Scientist: The target is a bacterial N-acetyltransferase, with this sequence: MIRSVHLNDAQALLDIYNYYVLHTTVTFDIEPLSIDAFINKLNHINKDYPFIVFEVDDEILGFAYGSRFRPKPAYNYVAESTVYVKHGAQGKGIGSKLYAQLLEELKRTELHTVLGVLTIPNEASVKLHEKFGFKNVALLKEVGFKFEAWQNVGIWQLHLR

The starting minibinder is: SELEALRAFRKSPEADEFLERVVEIAARAAEREGKPLTESDRLRVYVEANFALKELEERLAKQ

In silico complex, binder last:
């Protein structure tokens, strides 16, 4: 079941997110977020963008959202898209189902462009983005620093209209 | 329309002012009951009110 986020989801979403903070480079947060910090993040995103969850038997297995790309007003028609699947729930099509729904909801807004910002390599995420028609438009080498190593970022772009 | 007005309001600074007033009303009520809100409580009140505004917009969009 895919549905809009609810504030009561915050702890379950945080647990999924903090796993990736601690163990991966897919987010550049270094320290796990507190629940209040995560609620603040959730509010800032959900205020203006779709934020959806994938739920089975009252368990949240993933989430996806659009977010502000950059604060300058000329960027207001561009969003960054993001998807997380709970660790251990990968390979079940959850990410594809979430992105299909997220992109449909973004098309109903005034947004023109969606950007996927990926730490690379990440073959699974690249395949997911390209499945939905995103195209690679940039490689930013050594722009993140995490786990005592420089990280590369690629940008994939989709025009909604 | 009501939908267009709500969308415009939610994007405006007046929406932030409105949500802060909701928090202050809750805080005054909690103080009168001898249970002052923490900063975490204030955050949750603010966020719940903001979610309610978005939910209202979604209902109007489905009419």

Colleague: Every structure and binding outcome here is a computed prediction, not a measurement.

Scientist: True or false: glycine in place of the binder's Ala52 would favor binding.

Colleague: False; predicted binding worsens. Ala52, in the third helix, has no steady target contact, yet the mutant has no reliable pose. Glycine's flexibility may weaken the helix.

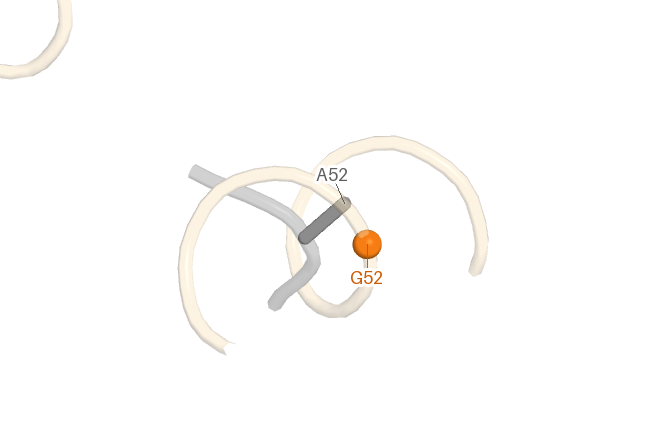
Glycine in place of Ala52, with no target residue nearby; close-ups show old side chains gray, new ones orange and target residues blue. Here and below, any dashes link polar atoms that lie close in one sampled model; a bond that most other predictions lack is treated as absent in the text.

Scientist: Is the binder improved by glutamine in place of Asn50?

Colleague: It appears not; predicted binding worsens sharply. Asn50, also in the third helix, hydrogen-bonds to the target's Asn43. Glutamine's longer reach might disturb that, but the mutant's placement is too uncertain to tell.

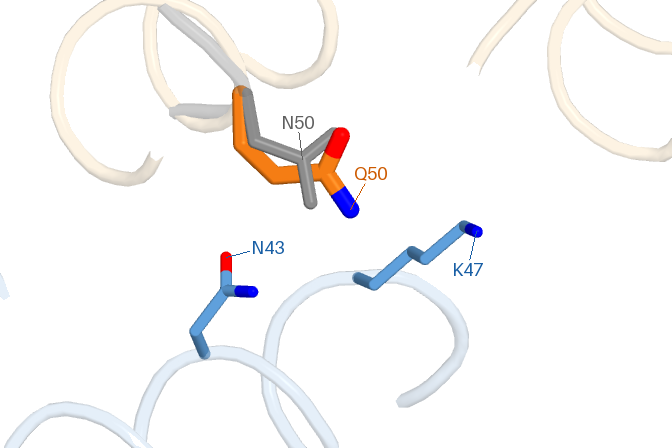
Glutamine in place of Asn50, overlaid on the earlier pose by target Asn43 and Lys47.

Scientist: What would you anticipate from asparagine in place of Leu43?

Colleague: A large predicted decline. Leu43 packs against Asp36 and Ile39 on a target helix, and the mutant docks unconvincingly. A polar amide probably covers that isoleucine poorly.

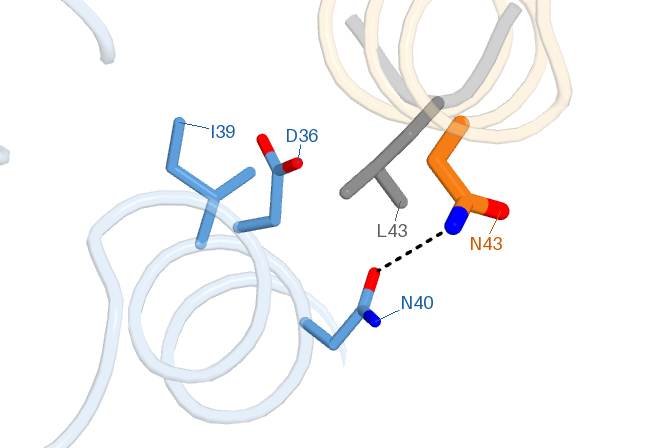
Asparagine in place of Leu43, near target Asp36, Ile39 and Asn40.

Scientist: If I introduce serine in place of Thr38 and glutamine in place of Asn50, does binding go down?

Colleague: Yes, predicted binding drops steeply, leaving no dependable pose. Thr38 sits in a loop without steady target contact. The glutamine alone already fared badly, so serine's effect is unclear.

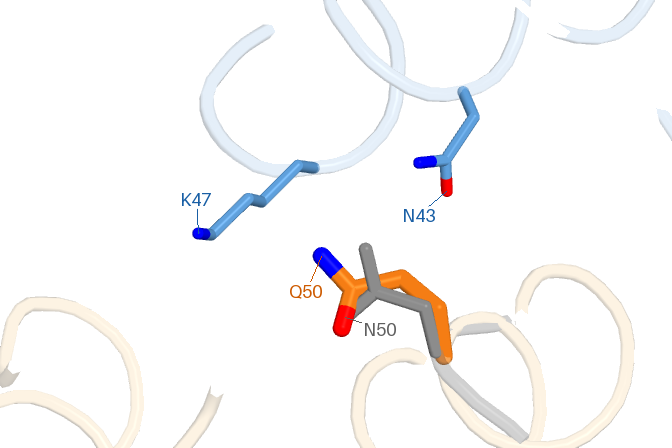
Glutamine in place of Asn50, superimposed on the earlier pose near target Asn43 and Lys47.

Scientist: How do aspartate in place of Tyr46 and tyrosine in place of Asn50 look?

Colleague: Very poor, by prediction. Tyr46 only grazes the target's Asn43, which Asn50 hydrogen-bonds. The mutant cannot be placed reliably, and either the new charge or the relocated ring could be responsible.

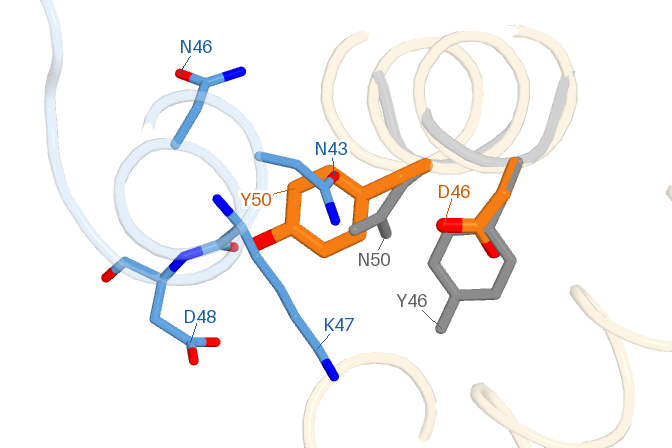
Aspartate and tyrosine in place of Tyr46 and Asn50, overlaid on the earlier pose by target Asn43, Asn46, Lys47 and Asp48.

Scientist: Do asparagine in place of Val47 and glutamate in place of Lys54 improve affinity?

Colleague: No, predicted affinity plunges, and no clear pose emerges. Val47 packs against target Leu7, Ile39 and Asn43. Lys54 hydrogen-bonds to the backbone of target Asn46 and Tyr49, and to Asn46's side chain. Burying an amide or losing that hydrogen-bond donor could each hurt.

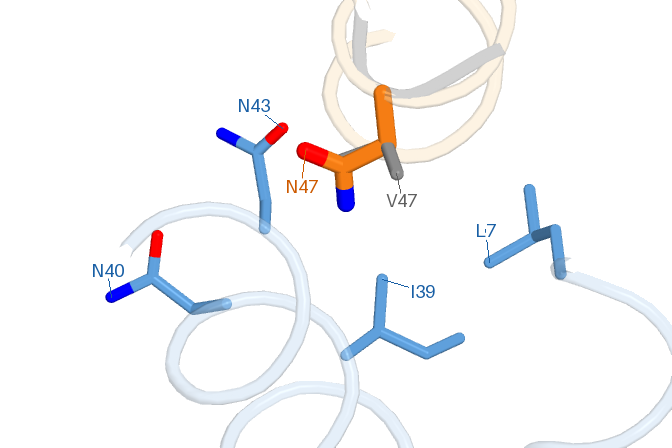
Asparagine in place of Val47, overlaid on the earlier pose by target Leu7, Ile39, Asn40 and Asn43.

Scientist: True or false: alanine in place of Ser40 would favor binding.

Colleague: False; it is predicted to disfavor binding. Ser40 hydrogen-bonds to the target's Asp36. Alanine lacks the hydroxyl, which may explain the mutant's uncertain placement.

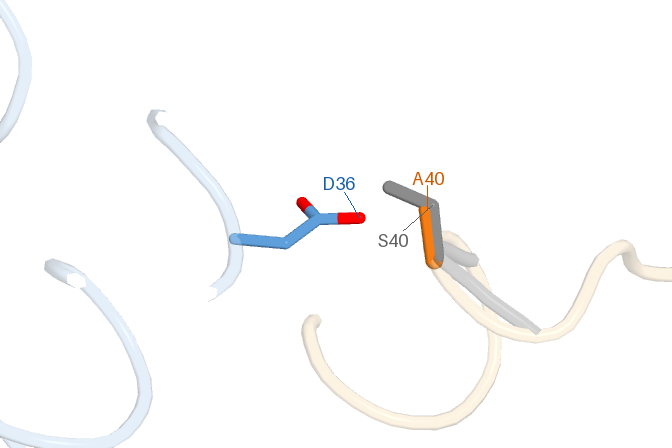
Alanine in place of Ser40, overlaid on the earlier pose by target Asp36.

Scientist: Do methionine in place of Arg10 and tryptophan in place of Phe51 improve the binder?

Colleague: Apparently not; predicted binding barely changes, so the starting design stays. The pose differs, however. Arg10, in the first helix, hydrogen-bonds to the backbone of target Lys47, whereas methionine touches target Met1. Phe51 nestles among target Val5, His6, Leu7, Leu42 and Asn46, whereas tryptophan meets Gln101, Glu104, Glu105 and Arg108. Its larger ring may not fit the original site.

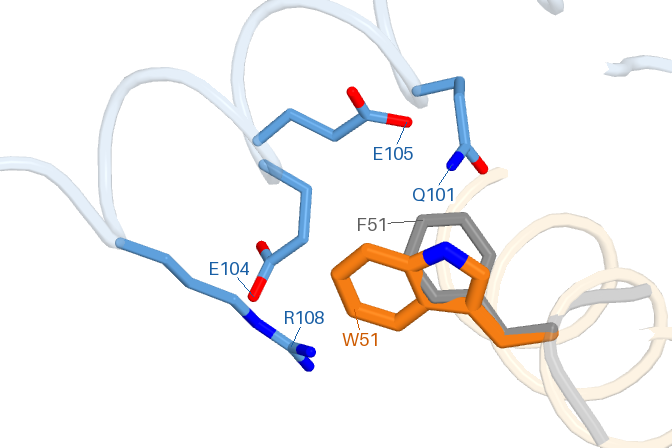
Tryptophan in place of Phe51, with the old binder overlaid on the new pose by target Gln101, Glu104, Glu105 and Arg108.

Scientist: What would you expect from methionine in place of Glu48?

Colleague: A large predicted improvement, making this mutant the current lead. Glu48 packs against the target's Leu7, while methionine only brushes it, so added contact doesn't explain the gain. Removing a charge beside that hydrophobic residue may help.

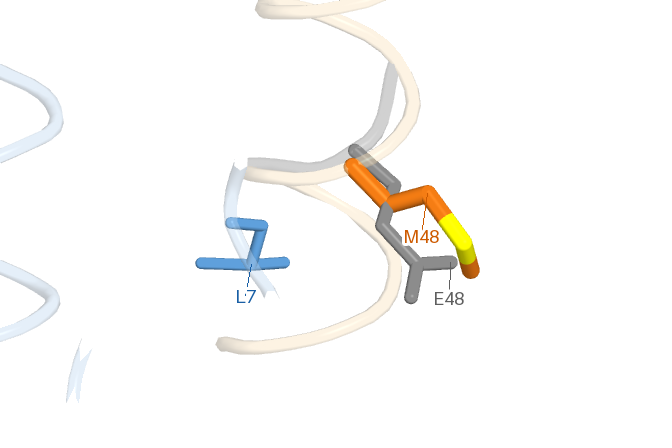
Methionine in place of Glu48, beside target Leu7.

Scientist: If I put leucine in place of Met48 and histidine in place of Phe51, does binding go down?

Colleague: Yes, predicted binding falls far below the current lead's, with no trustworthy pose. Met48 hardly meets target Leu7, while Phe51 packs extensively. I suspect the more polar histidine, but the substitutions aren't separated.

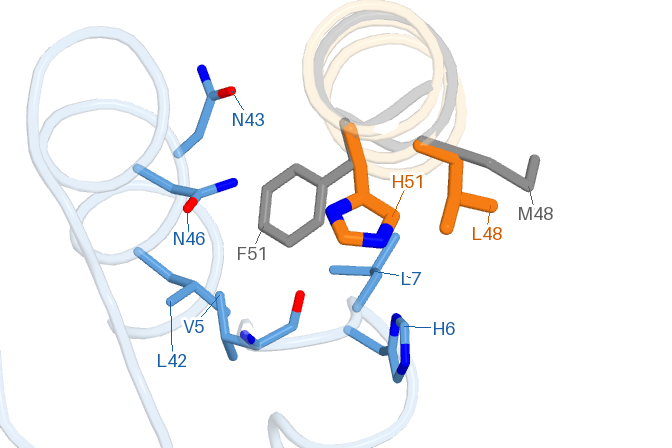
Leucine and histidine in place of Met48 and Phe51, overlaid on the earlier pose by target Val5, His6, Leu7, Leu42, Asn43 and Asn46.

Scientist: How does alanine in place of Leu43 look?

Colleague: Poor; predicted binding deteriorates greatly, and the docking is uncertain. Alanine is probably too short to replace leucine's packing against target Asp36 and Ile39.

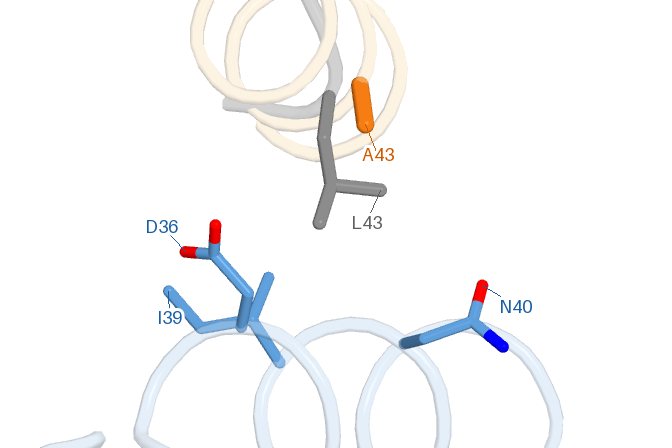
Alanine in place of Leu43, overlaid on the earlier pose by target Asp36, Ile39 and Asn40.

Scientist: Do tyrosine in place of Val47 and glutamate in place of Asn50 raise affinity?

Colleague: No, predicted affinity drops sharply, without a settled pose. Tyrosine may crowd valine's space between target Leu7, Ile39 and Asn43, while glutamate replaces the amide that bonds to Asn43. Either could be the cause.

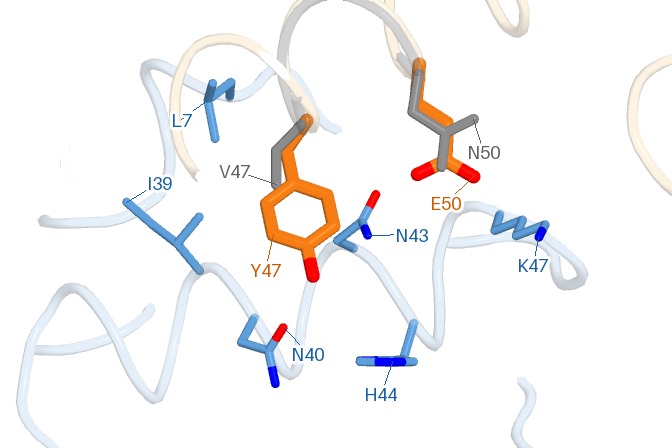
Tyrosine and glutamate in place of Val47 and Asn50, overlaid on the earlier pose by target Leu7, Ile39, Asn40, Asn43, His44 and Lys47.

Scientist: True or false: arginine in place of Ser40 with leucine in place of Lys54 would favor binding.

Colleague: False; the prediction is far worse, and the pose doubtful. Arginine could in principle pair with target Asp36 but is much longer than serine, and leucine cannot make lysine's hydrogen bonds to target Asn46 and Tyr49. Their effects can't be told apart.

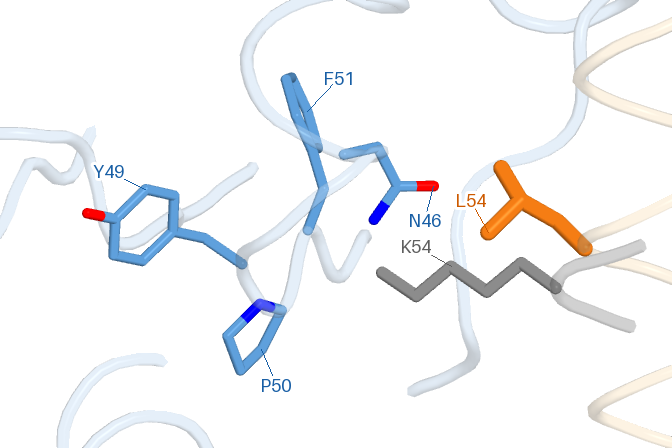
Leucine in place of Lys54, near target Asn46, Tyr49, Pro50 and Phe51.

Scientist: Is the current lead improved by phenylalanine in place of Leu43?

Colleague: It appears not; predicted binding worsens greatly, with no reliable placement. Given the asparagine and alanine results, the patch at target Asp36 and Ile39 seems to need leucine's size and shape as well as its hydrophobicity.

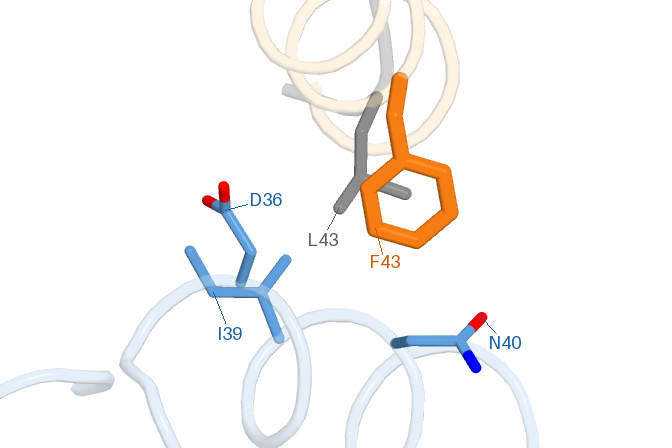
Phenylalanine in place of Leu43, near target Asp36, Ile39 and Asn40.

Scientist: What would you anticipate from tyrosine in place of Phe51?

Colleague: A steep predicted decline, with no convincing pose. Tyrosine adds only a hydroxyl, so the site around target Val5, Leu7 and Leu42 may lack room or a bonding partner for it.

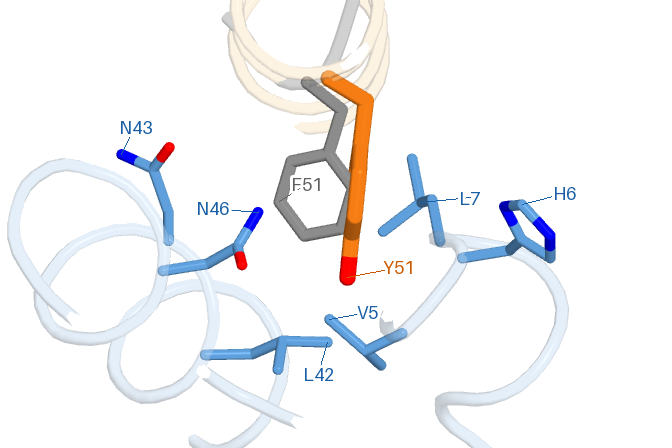
Tyrosine in place of Phe51, overlaid on the earlier pose by target Val5, His6, Leu7, Leu42, Asn43 and Asn46.

Scientist: If I introduce glutamate in place of Arg59, does binding go down?

Colleague: Yes, predicted binding drops heavily, and the placement becomes uncertain. Arg59, late in the third helix, has no steady target contact, so contacts don't explain this charge reversal's effect.

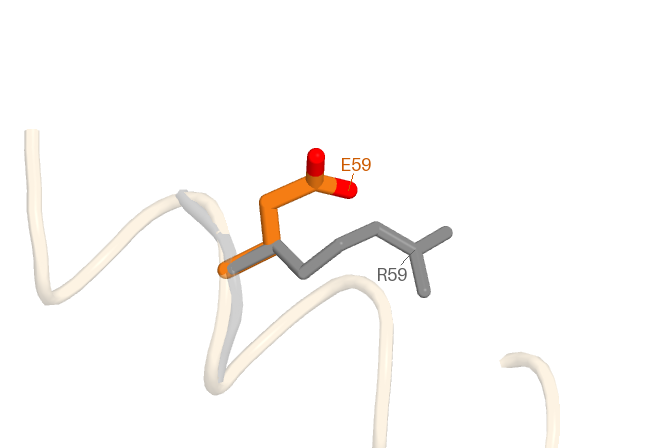
Glutamate in place of Arg59, overlaid on the earlier pose with no target residue nearby.

Scientist: How does methionine in place of Phe51 look?

Colleague: Poor; predicted binding deteriorates sharply. Methionine still meets target Val5, His6, Leu7 and Leu42, but not Asn46. The pose shifts, and the binder's Lys54 loses a hydrogen bond to Asn46. The rigid ring may help position that lysine.

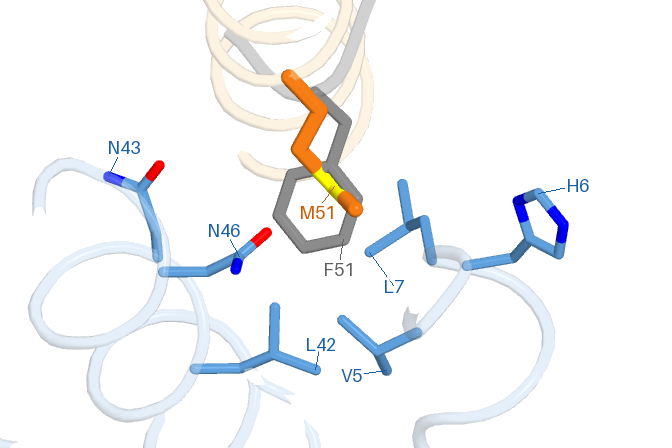
Methionine in place of Phe51, near target Val5, His6, Leu7, Leu42, Asn43 and Asn46.

Scientist: Does valine in place of Lys54 improve affinity?

Colleague: No, predicted affinity drops greatly, leaving no clear pose. Valine has neither lysine's reach nor its amino group, so it presumably forfeits the bonds to target Asn46 and Tyr49.

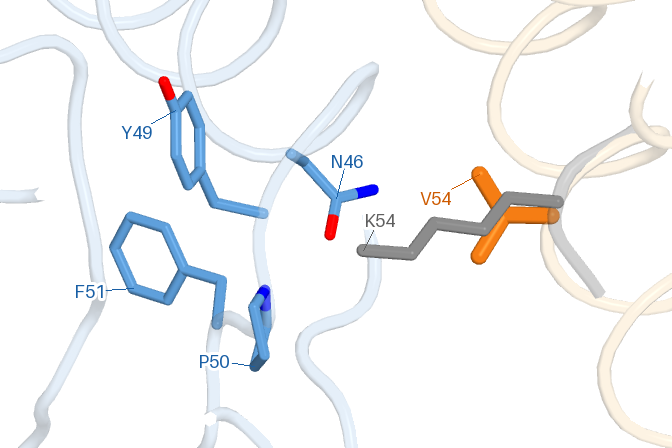
Valine in place of Lys54, overlaid on the earlier pose by target Asn46, Tyr49, Pro50 and Phe51.

Scientist: True or false: glutamine in place of Asn50 with arginine in place of Glu58 would favor binding.

Colleague: True; predicted binding improves, and this becomes the current lead. Glutamine trades the hydrogen bond to target Asn43 for packing against Lys47. Glu58 only skims Ser4, on a target strand, whereas arginine hydrogen-bonds to it. Glutamine fared badly without Met48 and Arg58, so its effect may depend on context, and neither substitution earns sole credit.

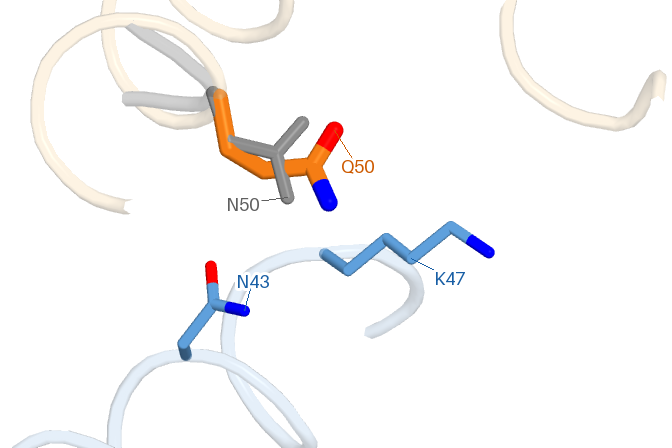
Glutamine in place of Asn50, beside target Asn43 and Lys47.

Scientist: Which design is best overall?

Colleague: That mutant, carrying Met48, Gln50 and Arg58. It has a confidently modelled interface and is predicted to bind far better than the start. Its sequence is: SELEALRAFRKSPEADEFLERVVEIAARAAEREGKPLTESDRLRVYVMAQFALKELERRLAKQ

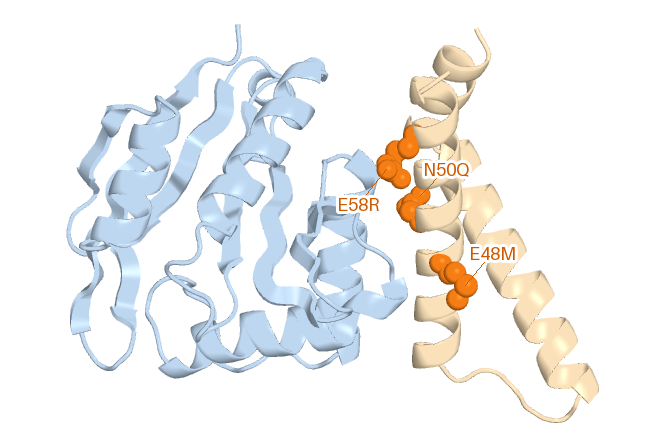
The final complex, with the target pale blue, the binder pale orange and side chains differing from the start as orange spheres.

Scientist: So what does this target want from a binder?

Colleague: The predictions favor a helix with closely fitted hydrophobic side chains: Leu43 against target Asp36 and Ile39, Val47 between target Leu7, Ile39 and Asn43, and Phe51 among target Val5, Leu7 and Leu42. The binder's Arg44 also packs against Ile39.

Around these, they favor hydrogen-bond donors: Ser40 for target Asp36, and Lys54 for target Asn46 and Tyr49. The best design also keeps Arg10 bonded to the backbone of target Lys47. Methionine is preferred over glutamate at binder position 48, and Gln50 with Arg58 is favored as a pair alongside it.

The predictions argue against resizing or adding polarity to the binder's Leu43 or Phe51, and against removing the donors at 40 and 54. They also disfavor glycine at 52 and glutamate at 59, even though neither position steadily touches the target.